# Binding a proline-rich loop with charged flanks

Prolines offer a binder small nonpolar rings but no backbone NH for hydrogen bonding, while charged side chains need water or a polar partner. The site on this target, an AAA domain-containing protein from the Telluria group, mixes the two. An antibody Fv has to cover the rings without stranding the polar groups beside them. All structures and binding effects described here are computed, not measured.

Target sequence: MAKAKKKSSEAAVFIYGPRGVGKTKNAEALMAHYGKSQALDYDHDTKPIPQDAIIFLLEPNPNFPRAIKFEDAMREAGLVE

Starting Fv: VH: QVQLTESGPGLVAPSQSLSITCTVSGFSDTYLLDHWVRQPPGKGLEWLVVILYSGKAFYNSALKSRLSISKDNSKSQVFLKMNSLQTDDTAMYYCARADTIEYWGQGTTLTVSS VL: DIELTQSPATLSVTPGDSVSLSCRASQSIDELLHWYQQKSHESPRLLIKYANELLSGIPSRFSGSGSGTDFTLSINSVETEDFGMYFCQQINNGRFTFGGGTKLEIK

The two are predicted to dock like this:
């Protein structure tokens, strides 16, 4: 039986939070949890969004409705209680 | 306690402009989305606009030419302006703020009538 | 633009009945759909996020399912406090369109 991967596991993961909440410090652990090979800060002017990435945003963005609040992502990854 | 309170003019003549204010209190987080939604009497909900903490806004495309939104983060206020009012703009106008949990004001009624 | 069609427009039931409310999107929106309840003379209340994520404090008799274009809100054993309007909302691509609503009323 072929089971398709979840859409979120095959697409970029967007995580939002203000500067200084620990996005960069925890990027490698978050990449491991979400199965991604790179972490990038969002630059809406220039790039196609790579599917193998975590994309960090400073705030929620309606163009990325799946974005996860940083605190929730940390909890989901088991990095905080 | 989280509170959103709309204030507006109540009754406005056709062709005039609406200005309504949402005052938000009880939040410690500053990076939240603020929405305006309206509901004509006895009808469904119509989303109007969202504004980000940064001031960037996304509008209902059918109404964009008549809407503008702004905010004053230091006063925790969001401002909606709508131009060229007609009688079918009569509705309850709600503000809402989203985070993990979504909060709504009680709404303010606008009646557009000669 | 993405349109949401809710059916039926009105659903008349007796408390204790189980019901399903339908929301159909004009194009795929994946799971990017929320469900709201609105009781008479009240503000809307968010029940379900992302098609099937029940918010804290919402009774477990509510559930959501679906993805793509077809979505269902289910209420297992309707209670008297459940009567009112139900709206779906899509949140795809910077737009937050509501459906026309389903009225759940007592028979």
């Amino acid at each position: 039986m072929a089971k398709a991967k979840k859409k979120s596991s095959e697409a970029a993961v967007f995580i939002y939070g203000p500067r200084g909440v620990g996005k960069t410090k925890n990027a490698e652990a978050l990449m491991a949890h979400y199965g991604k090979s790179q972490a990038l800060d969002y630059d809406h002017d220039t790039k196609p969004i790579p599917q193998d990435a975590i994309i960090f945003l400073l705030e929620p963005n309606p163009n990325f409705p799946r974005a996860i609040k940083f605190e929730d992502a940390m909890r989901e990854a088991g990095l905080v209680e | 306690q989280v509170q959103l309170t709309e204030s507006g003019p109540g009754l406005v003549a056709p062709s005039q402009s609406l200005s309504i204010t949402c005052t938000v209190s009880g939040f410690s987080d500053t990076y939240l989305l603020d929405h305006w939604v309206r509901q004509p009497p006895g009808k469904g909900l119509e989303w109007l606009v969202v504004i980000l903490y940064s001031g960037k806004a996304f509008y209902n495309s059918a109404l964009k030419s008549r809407l503008s939104i702004s905010k004053d983060n230091s006063k925790s206020q969001v401002f909606l302006k709508m131009n060229s009012l007609q009688t079918d703009d009569t509705a309850m106008y709600y503000c809402a703020r989203a985070d993990t949990i979504e909060y709504w004001g009680q709404g303010t009624t606008l009646t557009v009538s000669s | 633009d993405i349109e949401l069609t809710q059916s039926p427009a009105t659903l008349s039931v007796t408390p204790g009945d189980s019901v399903s409310l339908s929301c159909r999107a004009s194009q795929s929106i994946d799971e990017l759909l929320h469900w709201y309840q609105q009781k008479s003379h009240e503000s809307p209340r968010l029940l379900i996020k992302y098609a099937n994520e029940l918010l804290s404090g919402i009774p477990s008799r509510f559930s959501g399912s679906g993805s793509g274009t077809d979505f269902t809100l289910s209420i297992n054993s309707v209670e008297t406090e459940d009567f009112g309007m139900y709206f779906c909302q899509q949140i795809n691509n910077g737009r937050f369109t509501f459906g026309g609503g389903t009225k759940l009323e007592i028979k």

Numbering runs sequentially along each chain. Binder residues are labelled VH or VL, and unlabelled residues belong to the target.

In the starting model, VH covers Glu59, Pro60 and Pro62 and forms salt bridges to Lys69. VL meets Pro62 and Pro65 and sets acidic side chains against Arg66. Each mutant is built on, and compared with, the best design so far, called the working design.

## The VL face and the edges of the site

The first mutant is VL D30Y/E31F/L32F/G94A. VL Asp30 and VL Glu31 pair with Arg66, VL Leu32 rests against Pro65 and Arg66, and VL Gly94 shares a backbone hydrogen bond with Pro62. The result is a far poorer predicted binder, with no reliable placement on the target. Losing the arginine's acidic partners is a plausible cause, although no single edit can be blamed.

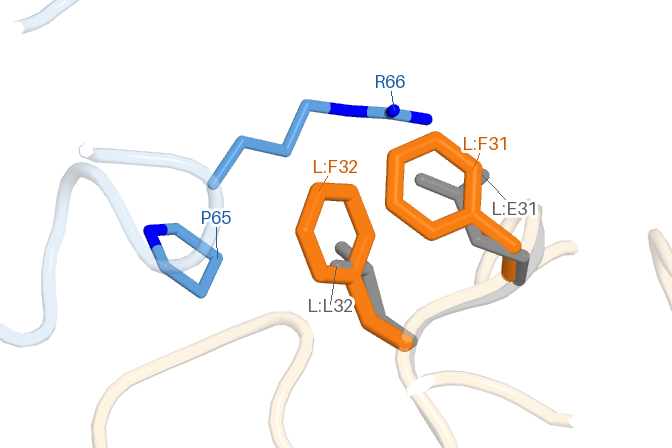
VL E31F/L32F is laid onto the earlier pose beside Pro65 and Arg66, with old side chains gray, new ones orange and target residues blue. These views use one predicted model apiece and draw its polar contacts as dashes; the text follows the consensus of the predictions, so the two can differ.

VH T100D changes a threonine that only grazes Asp72. This mutant is predicted to bind worse, and its pose is uncertain. A new carboxylate near the target's aspartate may be repelled by it.

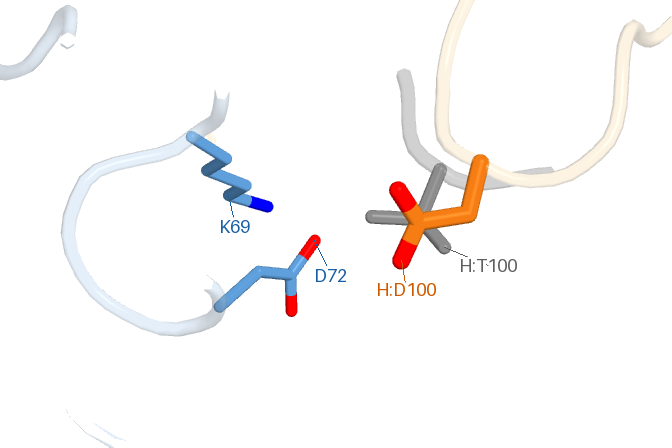
VH T100D is shown with Lys69 and Asp72.

The next mutant combines VH Y31K/F58Y/T100D with VL N93D. VH Tyr31 lies against Pro18 and Glu59, and VH Phe58 against Pro62 and Asn63, while VH Thr100 and VL Asn93 brush Asp72 and Asn63, respectively. The combination is a poorer predicted binder whose contacts cannot be assigned. It includes the aspartate that is unfavorable alone, so it says little about the other edits.

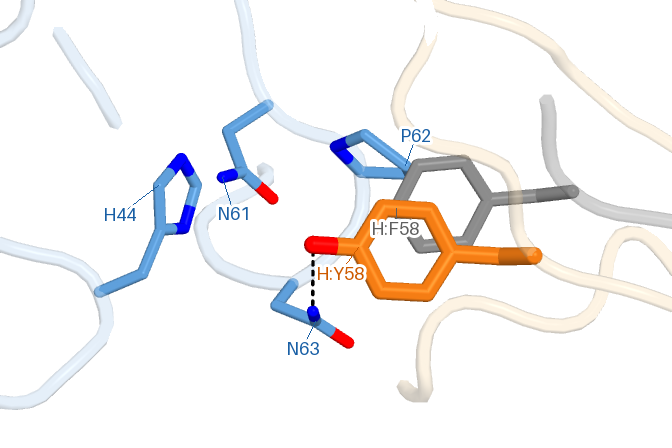
VH F58Y is shown with His44, Asn61, Pro62 and Asn63.

VL I91P replaces an isoleucine that leans on Pro65. Predicted binding is worse, and no dependable pose emerges. Proline has less reach and restricts the backbone, so it may both remove the contact and distort CDR-L3.

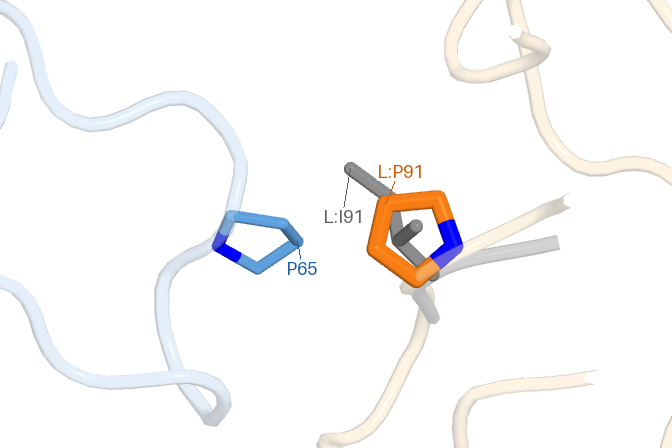
VL I91P is shown beside Pro65.

In VL N93Y, an aromatic ring replaces the asparagine that skims Asn63. The mutant is a poorer predicted binder, with an unresolved position on the target. So light an original contact does not explain the loss.

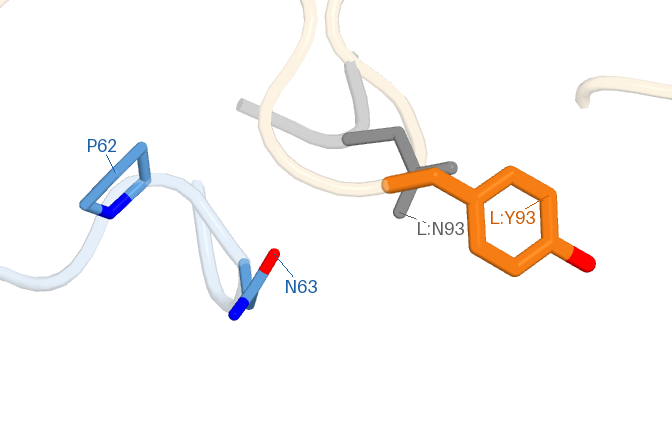
VL N93Y is shown with Pro62 and Asn63.

## The stretch from Glu59 to Pro62

VH S54N alters a serine that hydrogen-bonds to Glu59 through both backbone and side chain. It is predicted to bind worse, so the starting Fv remains the working design. There is no trustworthy pose to inspect, but the longer amide may be unable to reproduce the hydroxyl's geometry.

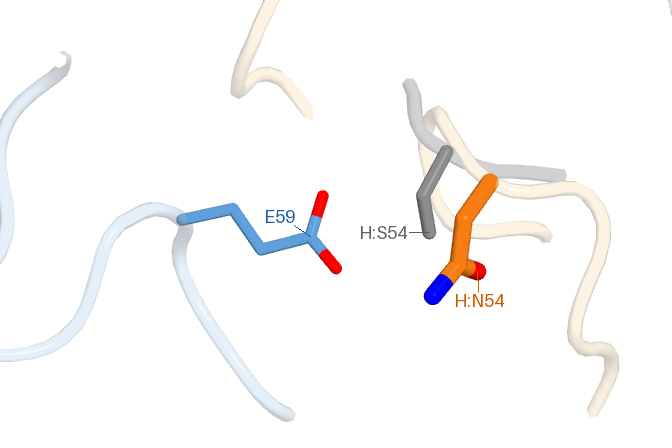
VH S54N is shown beside Glu59.

VH Y31M exchanges the tyrosine lying against Pro18 and Glu59 for methionine. This is a better predicted binder and becomes the working design. VH Met31 keeps both partners, and VH Leu33 now reaches Pro62. Across the interface, Arg66 gains contact with VL Tyr50 and switches its salt bridge from VL Asp30 to VL Glu53. A slimmer, flexible side chain may let the Fv settle more comfortably.

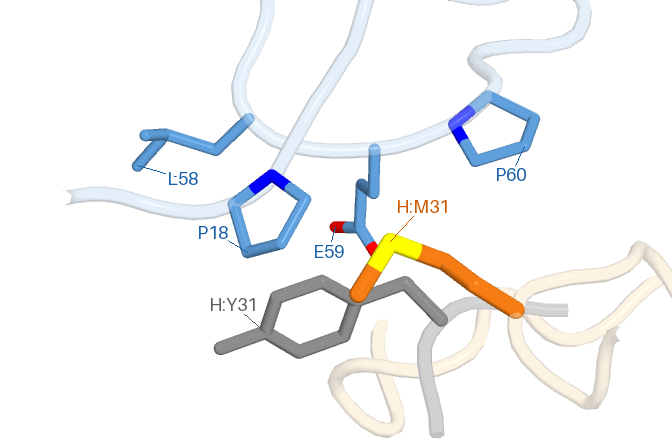
VH Y31M is shown with Pro18, Leu58, Glu59 and Pro60.

VH L52Q puts glutamine where leucine touches Glu59 and Pro62. The mutant is predicted to bind far better, and the edit is carried forward. VH Gln52 preserves that packing and adds a hydrogen bond to the backbone of Pro60. Pro62 gains contact with VH Val50 and a backbone hydrogen bond with VL Gly94. Arg66 returns to VL Asp30, leaving VL Tyr50 and VL Glu53, and VH Met31 loses touch with Glu59.

The likely source of the gain is the amide. A proline's backbone carbonyl still accepts hydrogen bonds, and glutamine can supply a donor while its methylene groups cover nonpolar surface.

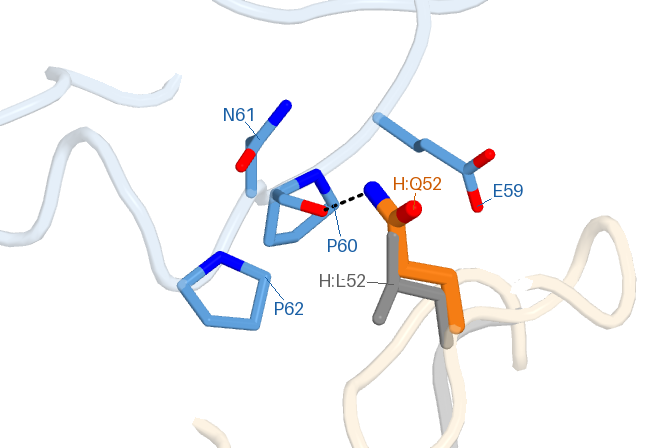
VH L52Q is shown with Glu59, Pro60, Asn61 and Pro62.

VL F96N swaps a ring that sits against Pro62 for a small amide. Predicted binding is about the same, and the edit is not kept. VL Asn96 makes no lasting target contact, while Arg66 again trades VL Asp30 for VL Tyr50 and VL Glu53. The ring appears dispensable, perhaps because VH already covers Pro62 well.

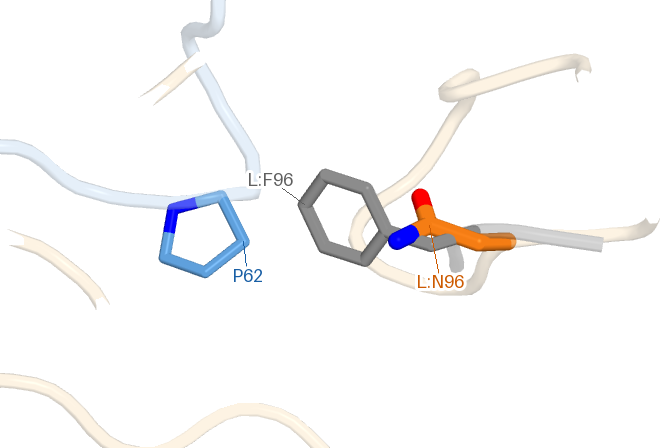
VL F96N is shown beside Pro62.

## Around Pro65 and Arg66

VH D99T comes together with VL E31D/Y50Q/N52D. In the working design, neither VH Asp99, originally paired with Lys69, nor VL Asn52 has a consistent target partner. VL Glu31 pairs with Arg66, and VL Tyr50 hydrogen-bonds to the backbone of Pro65. The mutant is predicted to bind better, and all four edits enter the working design.

VH Thr99 now touches Pro65, and VL Asp31 maintains the bridge to Arg66. VL Gln50 lies against Lys3 and makes a backbone hydrogen bond to it, while VL Asp52 forms a salt bridge with the same lysine. The VL Gly94 bond to Pro62 is lost. Recruiting Lys3 and covering more of Pro65 may both help, but their contributions cannot be separated.

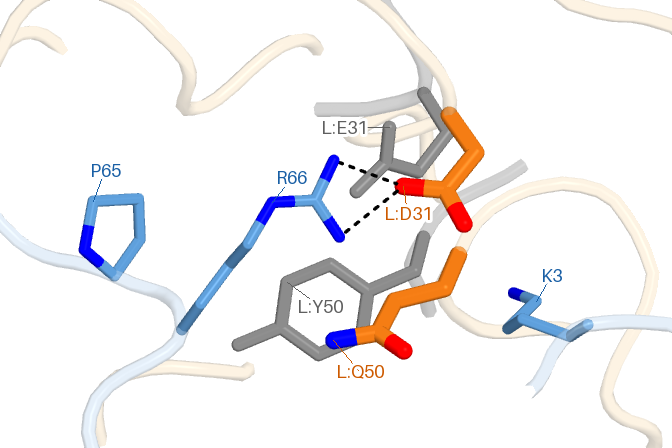
VL E31D/Y50Q is shown with Lys3, Pro65 and Arg66.

## Where VH and VL enclose the prolines

VH F58Y, this time alone, adds a hydroxyl to the ring contacting Pro62. Predicted binding is essentially unchanged, and phenylalanine stays. The tyrosine makes the same contact, suggesting that its hydroxyl is tolerated but adds little.

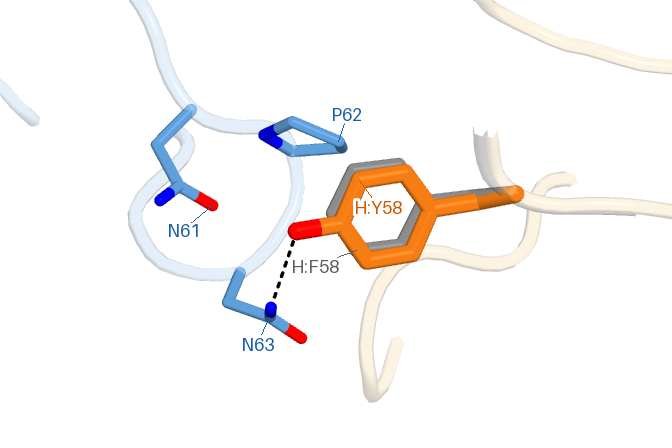
VH F58Y is shown with Asn61, Pro62 and Asn63.

VH L33Y replaces the leucine that spans Pro60 and Pro62. A far poorer predicted binder results, with no credible bound arrangement. The large, rigid ring probably does not fit the space that leucine fills against the prolines.

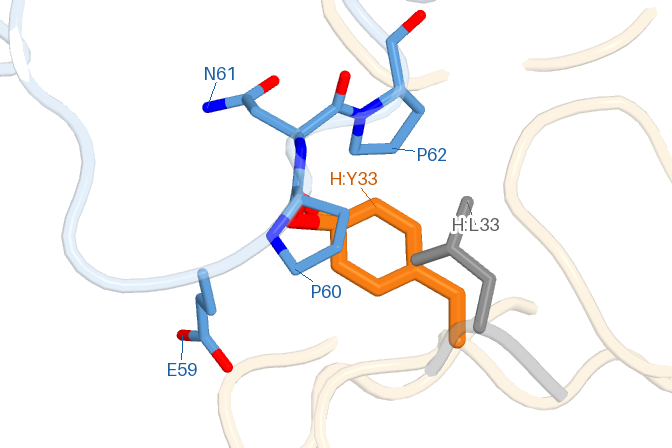
VH L33Y is shown with Glu59, Pro60, Asn61 and Pro62.

Another mutant joins VH S54T/F58Y to VL L32V/G94V. Beforehand, VH Ser54 bonds to Glu59, VH Phe58 meets Pro62, VL Leu32 covers Pro65 and Arg66, and VL Gly94 lies just within reach of Pro62 and Asn63. The mutant is predicted to bind far worse.

Yet VH Thr54 keeps the hydrogen bonds and adds packing against Glu59, VH Tyr58 adds a hydrogen bond to Asn63, VL Val32 retains both partners, and VL Val94 presses on Pro62 and Asn63. These contacts do not account for the loss. Strain from replacing a loop glycine is one possibility, though that edit is not isolated here.

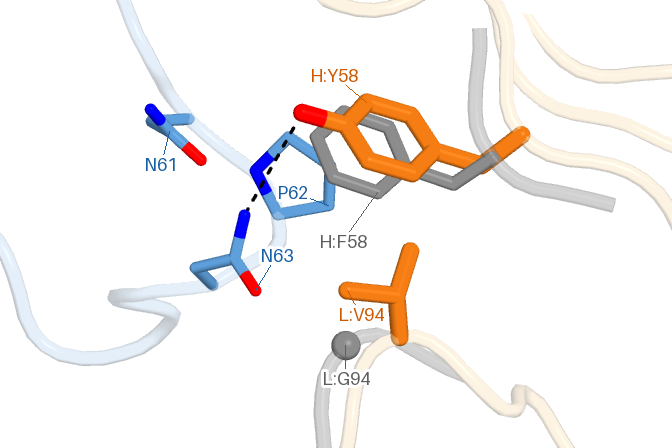
VH F58Y and VL G94V are shown with Asn61, Pro62 and Asn63.

VL L32F enlarges the leucine lying against Pro65 and Arg66. The mutant is a comparable predicted binder and is not adopted. Phenylalanine touches the same residues, and the backbone bond between VL Gly94 and Pro62 reappears. The position seems to accept a larger hydrophobe, which hints that the first mutant's trouble lies in its other edits, although the background differs.

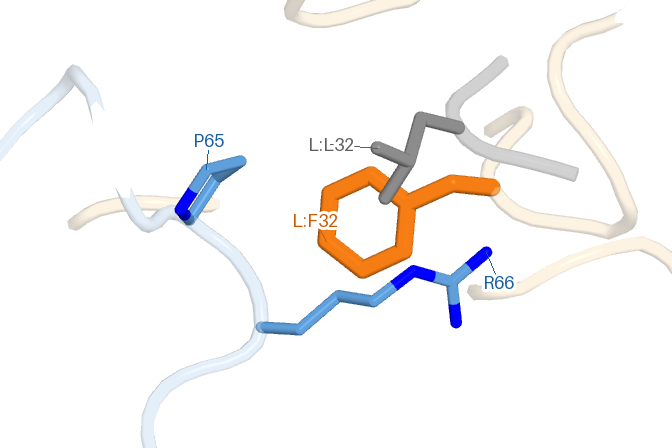
VL L32F is shown with Pro65 and Arg66.

VL G94Y places a ring where glycine makes only faint contact with Pro62 and Asn63. Predicted binding is far worse. VL Tyr94 lies against Asn61 and Pro62, and the Fv shifts. VH Asp29 gives up Lys69 for a hydrogen bond to Tyr16, VH Met31 reaches Glu59, and VH Thr99 reaches Pro62. Meanwhile VH Val50 leaves Pro62, and VH Gln52 loses its bond to Pro60.

Bulk here seems to win local contact at the expense of better interactions elsewhere. The mutants carrying alanine or valine at this position also fare badly, consistent with a preference for glycine.

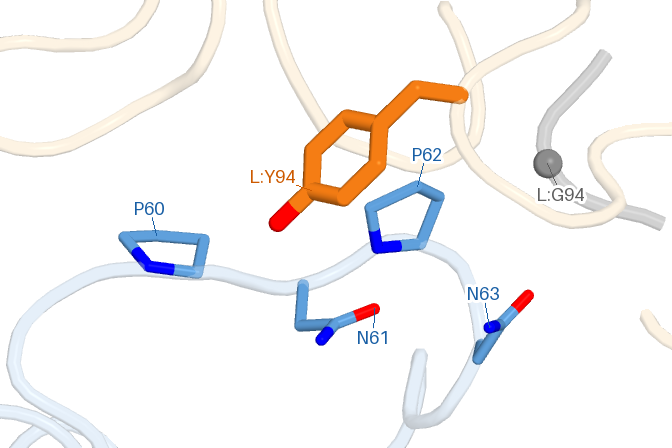
VL G94Y is shown with Pro60, Asn61, Pro62 and Asn63.

VH L33Q substitutes an amide for the leucine on Pro60 and Pro62. This mutant is a far poorer predicted binder and cannot be placed with confidence. Since both glutamine and tyrosine are disfavored, the position probably needs a compact, nonpolar side chain. The same leucine-to-glutamine edit helps at VH position 52, where the amide finds a backbone partner.

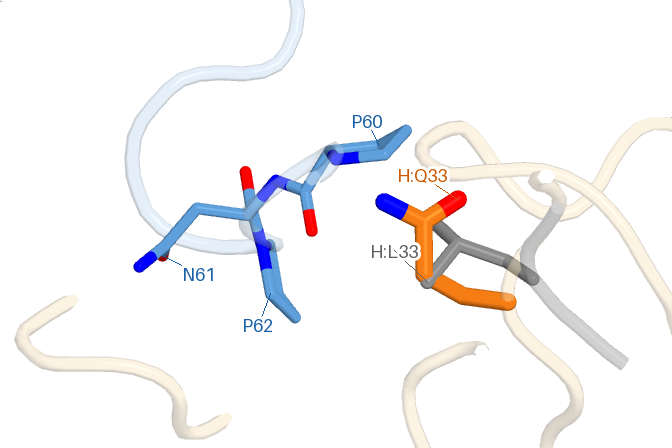
VH L33Q is shown with Pro60, Asn61 and Pro62.

## The whole interface

The best design overall carries VH Y31M/L52Q/D99T and VL E31D/Y50Q/N52D. It is predicted to bind far better than the starting Fv, and its interface is modelled with confidence.

Final Fv: VH: QVQLTESGPGLVAPSQSLSITCTVSGFSDTMLLDHWVRQPPGKGLEWLVVIQYSGKAFYNSALKSRLSISKDNSKSQVFLKMNSLQTDDTAMYYCARATTIEYWGQGTTLTVSS VL: DIELTQSPATLSVTPGDSVSLSCRASQSIDDLLHWYQQKSHESPRLLIKQADELLSGIPSRFSGSGSGTDFTLSINSVETEDFGMYFCQQINNGRFTFGGGTKLEIK

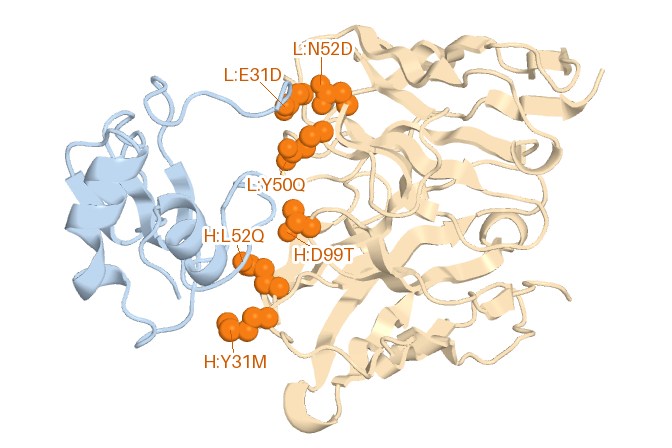
The final complex shows the target in pale blue and the binder in pale orange, with side chains that differ from the start as orange spheres.

The predictions favor a close nonpolar fit around the prolines, with VH Leu33 on Pro60 and Pro62 and VL Ile91 on Pro65. Beside this core, they favor a donor that reaches the Pro60 backbone, as VH Gln52 does, a flexible hydrophobe at VH position 31, and the small hydroxyl of VH Ser54 at Glu59.

Around the rim, the preferred model matches basic residues with acids: VH Asp29 for Lys69, VL Asp30 and VL Asp31 for Arg66, and VL Asp52 for Lys3. The evidence for VL Asp31, VL Gln50, VL Asp52 and VH Thr99 applies only to the group. VH position 58 and VL positions 32 and 96 allow some variation.

The predictions argue against bulky or polar replacements for VH Leu33, added bulk at VL Gly94, proline at VL position 91, tyrosine at VL position 93, and an acid at VH position 100, near Asp72.